Biochemist: The target is a MoaD/ThiS family protein from a Chloroflexota bacterium: MKITVELQGYLDQYAPGEDATFSYEVAGGATVGDVLERLEISEELAAAVIVGGEATDRERTLAEGDRLTLMPPLAGG

The starting minibinder is: SRRRLRRVRRLFFDLLAKIVRFFRELGIPIDLEQAAKTMKEAIEKNYSEKTARRFEELMNEMAELKEDPNGVDEFLEKHDEAKDLVESVIKAQ

Co-folded model of the target and the binder:
């Protein structure tokens, strides 16, 4: 399935290409945690998780066309 | 060089994450902004004030070098030294 991933702040250096927002192919039933692992982002680096405009966590199951936004733990920065 | 700069920025934040994880597993709830200071204190207790100051210098220099396209090789040397100090403290526990 395809999702849109947005990496904010310093997380943008973990993008697979040059853009911090990108389309990403994942297995059906993939979670936010699975995406973090595949992008090699340690959990200590990504504290705020937003799916479809709703704050959530690593255990959230993703669906086709979801927008996943990952933010650093240090708000305001 | 852009790809190299992204790599050193990843190394920098991965090292901070390693430090945070170590202290959180010990029950000490720190965040990324506290990582370098808290590890400096641990190095001082396990080794010396001089070694702790060296670690602080390495971390401060890396924070600047990760934004300098001409500083990649210097960053990598300092990262190796800083990471060795961090791992030494972790293994001493």
């Amino acid at each position: 399935m395809k999702i849109t991933v947005e990496l904010q702040g310093y997380l943008d250096q973990y993008a697979p290409g040059e853009d911090a927002t990108f389309s990403y192919e994942v297995a059906g039933g993939a979670t936010v945690g699975d995406v973090l692992e595949r992008l090699e982002i340690s959990e200590e680096l990504a504290a705020a998780v937003i799916v479809g405009g709703e704050a959530t966590d690593r255990e959230r199951t993703l669906a086709e066309g979801d927008r996943l936004t990952l933010m650093p733990p240090l708000a305001g920065g | 060089s852009r790809r190299r700069l992204r790599r050193v920025r990843r190394l920098f934040f991965d090292l901070l994450a390693k430090i945070v994880r170590f202290f959180r597993e010990l029950g000490i709830p720190i965040d990324l902004e506290q990582a370098a200071k808290t590890m400096k204190e641990a190095i001082e207790k396990n080794y010396s004030e001089k070694t702790a100051r060296r670690f602080e210098e390495l971390m401060n220099e890396m924070a600047e070098l990760k934004e300098d396209p001409n500083g990649v090789d210097e960053f990598l040397e300092k990262h190796d030294e800083a990471k060795d100090l961090v791992e030494s403290v972790i293994k001493a526990q």

Structural biologist: All structures and binding effects here are computed, and would need experiments to confirm them.

Biochemist: Round one is Arg10Leu. Is that swap affinity-enhancing, affinity-reducing or neutral?

Structural biologist: Strongly affinity-reducing, by prediction. Binder Arg10 hydrogen-bonds to the backbone of target Gln13 and rests against Gln13 and Tyr14. Leucine's side chain cannot make that bond, which may be why no reliable complex emerges.

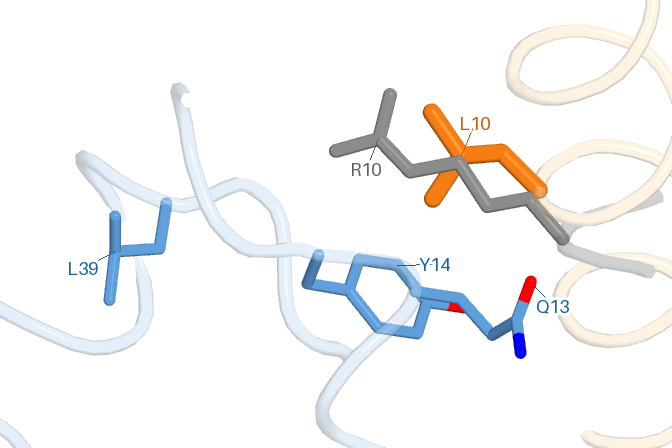
Arg10Leu, with the old side chain gray, the new one orange, and target Gln13, Tyr14 and Leu39 blue. Dashes in these pictures mark polar contacts in a single prediction; the discussion ignores those that don't recur across predictions.

Biochemist: Is the variant with Arg9Val, Leu32Phe and Glu33Pro a stronger binder than its parent, the best design so far?

Structural biologist: No, it's predicted to be weaker. In the parent, Arg9 touches target Gln13, Leu32 meets target Tyr10, Leu45 and Pro73, and Glu33 has no steady partner. The variant can't be placed confidently. Phenylalanine might crowd the interface, or proline disturb the binder's second helix, but the effects aren't separable.

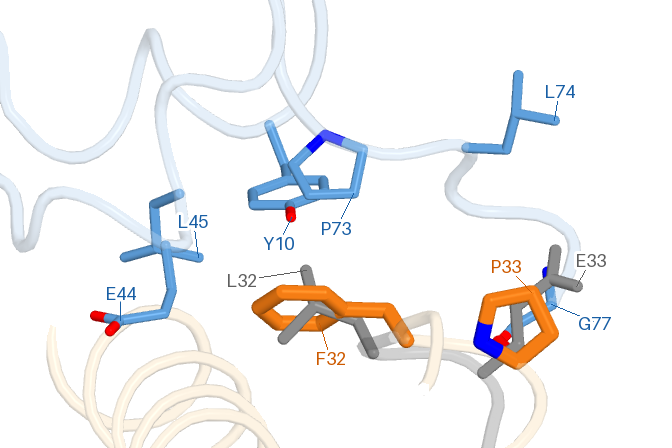
Leu32Phe and Glu33Pro near target Tyr10, Leu45 and Pro73.

Biochemist: How's binding affected by Pro29Glu, Leu32Ile and Lys50Glu?

Structural biologist: Hardly at all in the model, so the parent stays. Binder positions 29 and 50 have no lasting target contact either way. Ile32 keeps target Leu45 but loses Tyr10 and Pro73. Perhaps in compensation, binder Arg24 gains a salt bridge to target Glu44, and binder Glu33 touches target Ala75.

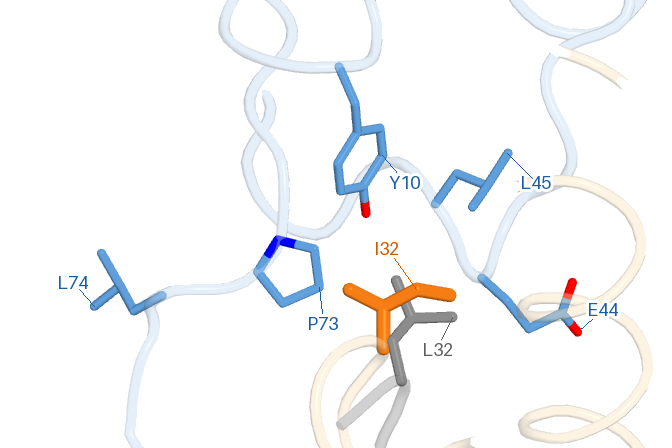
Leu32Ile beside target Tyr10, Leu45 and Pro73.

Biochemist: Would Leu32Val help or hurt the interaction?

Structural biologist: It's expected to help, and this becomes the parent. Valine reaches target Tyr10, Leu45 and Pro73 just as leucine does, while Asp31, in the adjoining binder loop, now meets Pro73 too. The shorter hydrophobic side chain may let this region settle closer.

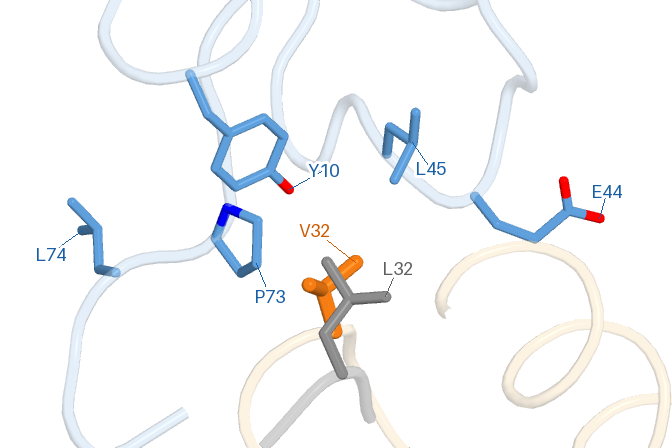
Leu32Val with target Tyr10, Leu45 and Pro73.

Biochemist: How would you classify Glu33Leu?

Structural biologist: As affinity-enhancing in the prediction, so it's carried forward. Binder Glu33 only grazes target Pro73, Leu74 and Gly76, whereas leucine lies against Pro73, plausibly a better match for that nonpolar ring. Binder Arg10 also trades a salt bridge with target Glu40 for a hydrogen bond to the Gln13 backbone.

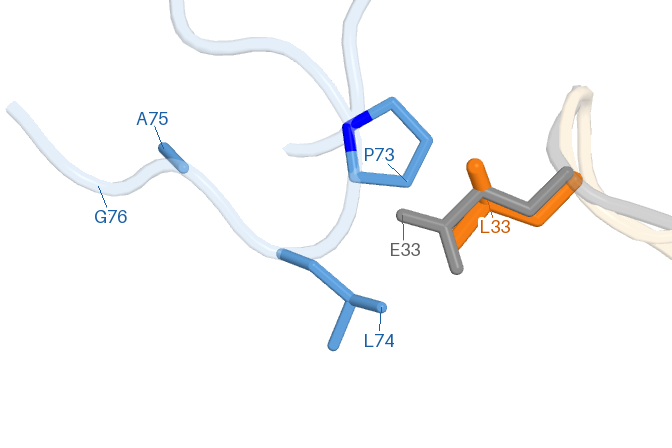
Glu33Leu beside target Pro73, Leu74, Ala75 and Gly76.

Biochemist: Do Arg9Glu, Phe13Tyr and Asp14Ser make a stronger binder?

Structural biologist: No, a far weaker one is predicted, and it sits differently. In the parent, Arg9 touches target Gln13, Phe13 covers target Tyr10, Gln13 and Leu45, and Asp14 hydrogen-bonds to target Tyr14. Now Glu9 brushes target Ala47, and Ser14 bonds to the backbone of target Ala55. Tyr13 meets target Ala47, Ala48, Met71 and Leu74, bonding to the Leu74 backbone. No single swap can be blamed.

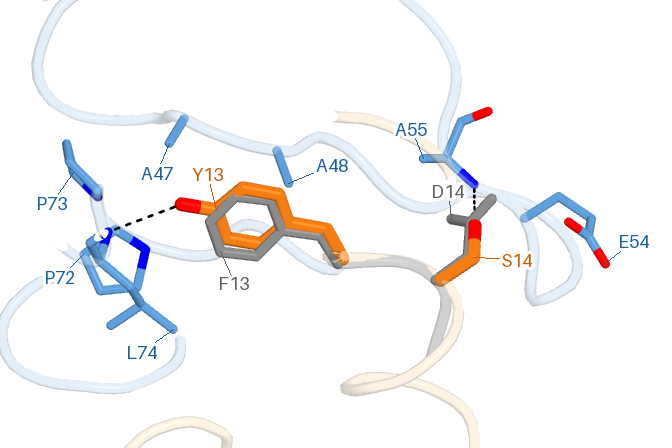
Phe13Tyr and Asp14Ser, with the old binder laid onto the new pose, near target Ala47, Ala48, Ala55 and Leu74.

Biochemist: What does Asp31His do to binding?

Structural biologist: Computed binding falls sharply. Histidine still touches target Pro73, but binder Val32 loses target Leu45, binder Leu33 loses Pro73, and binder Arg10 leaves the target's Gln13 backbone for Glu40. Binder Arg24 picks up target Glu43 and Glu44, apparently without making up the loss. The larger ring may nudge the interface out of place.

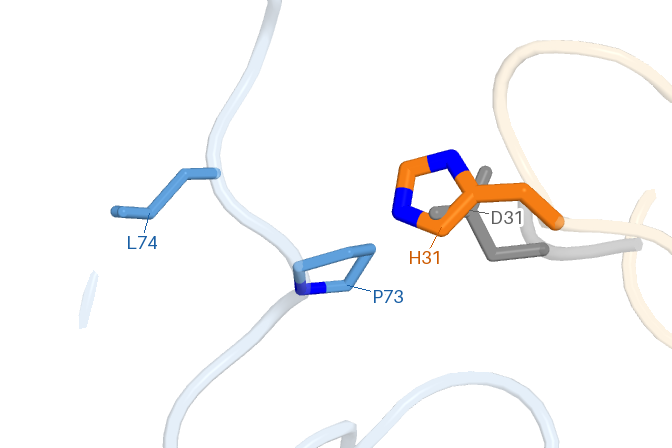
Asp31His next to target Pro73 and Leu74.

Biochemist: Would Lys37Glu help or hurt?

Structural biologist: Neither, really, by prediction, and the parent stands. Position 37, on the binder's second helix, makes no persistent target contact with either charge.

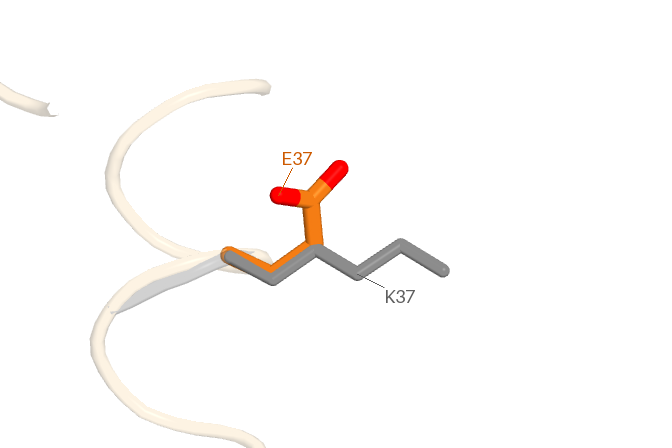
Lys37Glu, with no target residue close enough to draw.

Biochemist: Does Phe13Asn enhance affinity, reduce it or leave it alone?

Structural biologist: It reduces predicted affinity. Asparagine still touches target Tyr10 and Leu45 but loses Gln13, while binder Val32 picks up target Pro73, a contact this parent lacks. A small polar amide probably covers that hydrophobic patch less well than a ring.

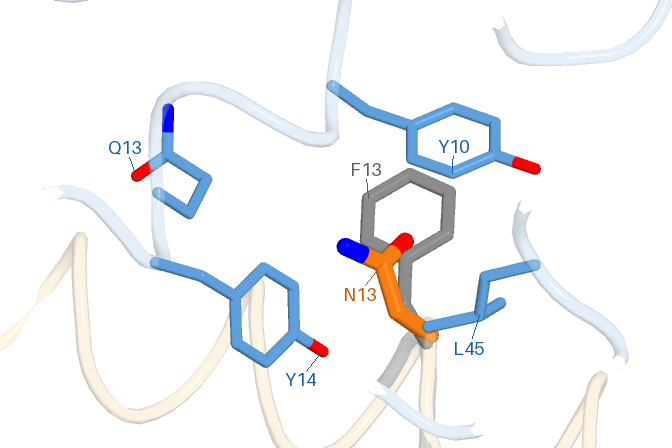
Phe13Asn among target Tyr10, Gln13, Tyr14 and Leu45.

Biochemist: Is the Val20Phe variant stronger than the parent?

Structural biologist: No, it's modelled as much weaker. Binder Val20 sits against target Glu44, and with phenylalanine there's no dependable binding arrangement. My inference is that the ring lacks room.

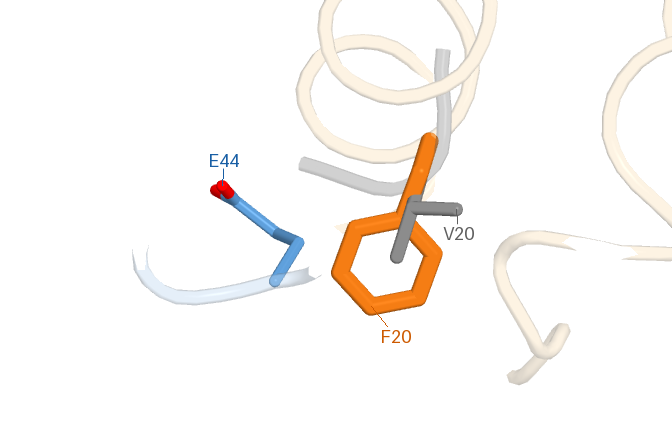
Val20Phe beside target Glu44.

Biochemist: How's binding affected by Val32Leu?

Structural biologist: Very negatively, in the prediction. Leucine keeps target Tyr10 and Leu45 and adds Pro73, but binder Asp31 and Leu33 both lose Pro73. Binder Arg10 also shifts from the target's Gln13 backbone to Glu40. The longer side chain seems to gain contact at its neighbours' expense.

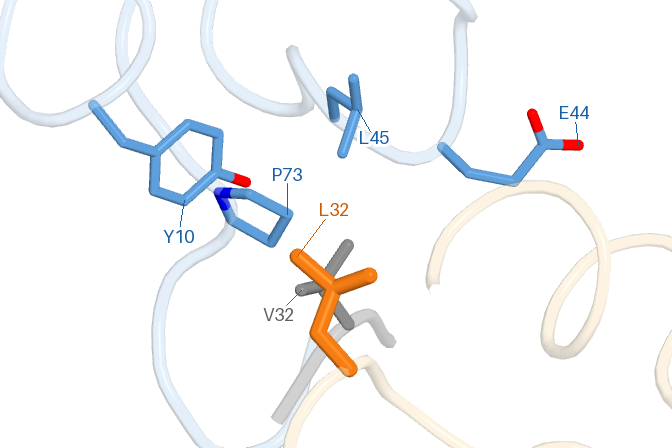
Val32Leu with target Tyr10, Glu44, Leu45 and Pro73.

Biochemist: Does Phe13Asp help or hurt?

Structural biologist: It's expected to hurt badly. The ring that covers target Tyr10, Gln13 and Leu45 is gone, and no convincing complex appears. Burying a carboxylate against a largely hydrophobic surface is probably costly.

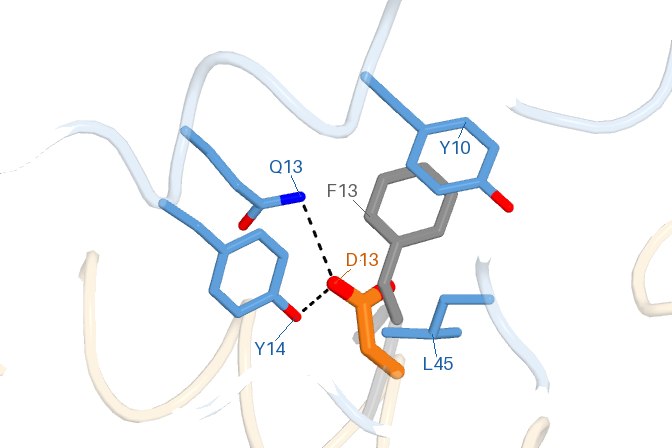
Phe13Asp near target Tyr10, Gln13, Tyr14 and Leu45.

Biochemist: How would you classify Phe13Tyr, Lys18Ile and Lys37Glu together?

Structural biologist: Affinity-enhancing, as computed, and all three enter the parent. Binder Tyr13 keeps an aromatic ring on target Tyr10 and Leu45, though it loses Gln13. Binder positions 18 and 37 have no stable target contact before or after. The contacts don't explain the gain, and although Lys37Glu alone looks neutral, neither of the other swaps is isolated.

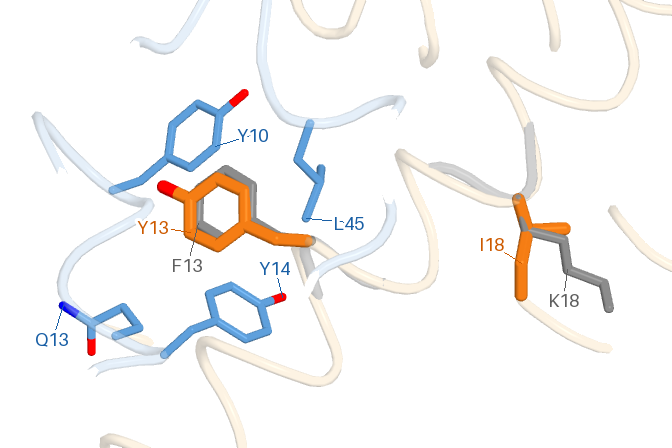
Phe13Tyr and Lys18Ile, with target Tyr10, Gln13, Tyr14 and Leu45.

Biochemist: Do Arg2Met, Tyr13Asp and Leu33Ala give a stronger binder than that parent?

Structural biologist: No, far weaker by prediction, with no trustworthy placement. They remove Arg2's salt bridge to target Glu18, the ring on target Tyr10 and Leu45, and the leucine on target Pro73. Aspartate at 13 is suspect from its earlier round, but all three could contribute.

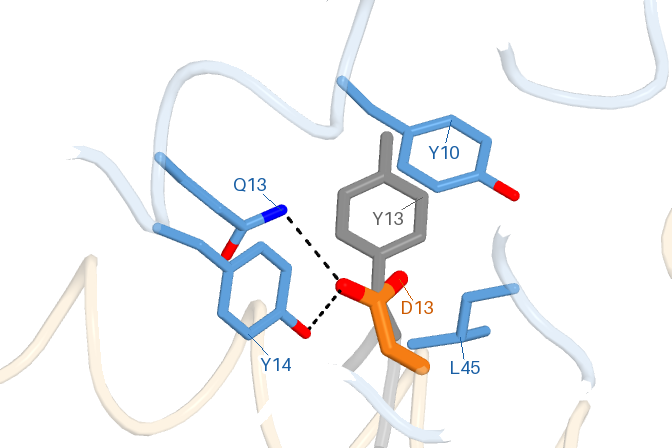
Tyr13Asp among target Tyr10, Gln13, Tyr14 and Leu45.

Biochemist: How does binding respond to Val32Phe?

Structural biologist: Predicted binding drops steeply. Binder Val32 nestles against target Tyr10 and Leu45, while the phenylalanine variant has no clear fit. That suggests the site tolerates little bulk.

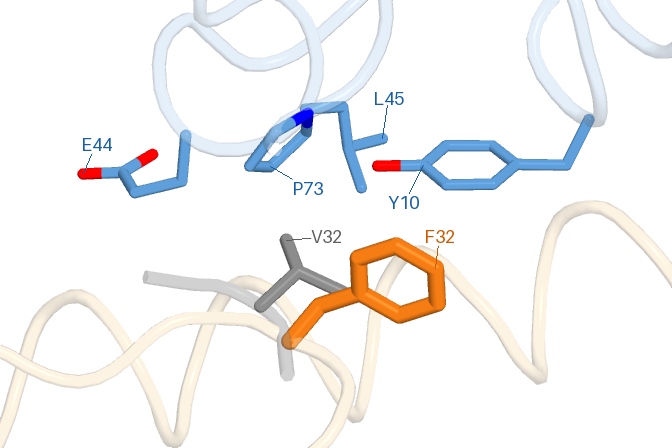
Val32Phe near target Tyr10, Glu44, Leu45 and Pro73.

Biochemist: Would Val32Leu help or hurt in the current parent?

Structural biologist: Hurt, greatly, the model says. Leucine again adds target Pro73 to Tyr10 and Leu45, while binder Asp31 and Leu33 lose it, and binder Arg10 exchanges the target's Gln13 backbone for Glu40. Extra length again seems to unseat the surrounding contacts.

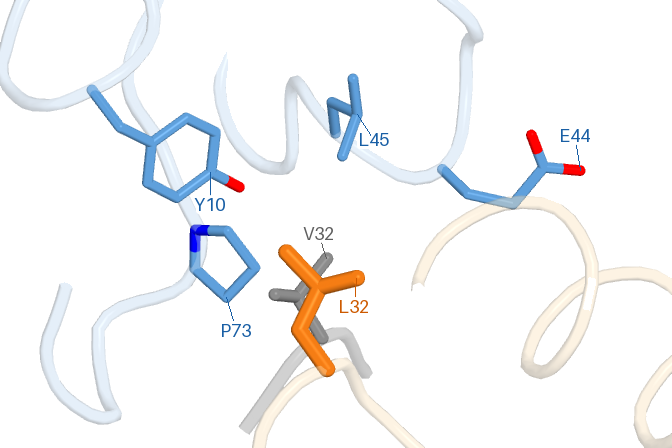
Val32Leu beside target Tyr10, Glu44, Leu45 and Pro73.

Biochemist: Which design is best overall?

Structural biologist: The one from round thirteen, carrying Phe13Tyr, Lys18Ile, Leu32Val, Glu33Leu and Lys37Glu. It's predicted to bind far better than the start, with a confidently modelled interface: SRRRLRRVRRLFYDLLAIIVRFFRELGIPIDVLQAAETMKEAIEKNYSEKTARRFEELMNEMAELKEDPNGVDEFLEKHDEAKDLVESVIKAQ

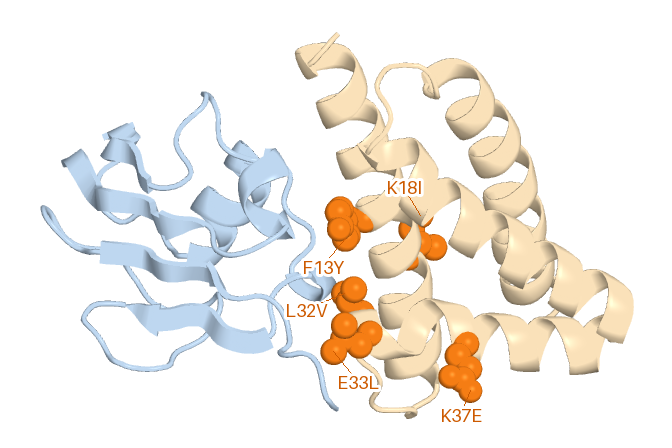
The whole final complex, with the target pale blue, the binder pale orange and side chains that differ from the start as orange spheres.

Biochemist: So what does this target want from a binder?

Structural biologist: The predictions favor hydrophobic cover for target Tyr10, Leu45 and Pro73. On the binder, that means an aromatic ring at 13, compact valine at 32 and leucine at 33, supported by Ala17 on target Leu45 and Asp31 on target Pro73.

They also favor polar contacts along the binder's first helix, notably Arg10 bonded to the backbone of target Gln13. Binder Arg6 and Arg9 bond to that glutamine too, binder Asp14 bonds to target Tyr14, and binder Arg2 and Arg21 form salt bridges with target Glu18 and Glu44, respectively, though no round isolates those five.

On the binder, they disfavor leucine at 10, asparagine or aspartate at 13, phenylalanine in place of the small Val20, histidine at 31, and leucine or phenylalanine at 32.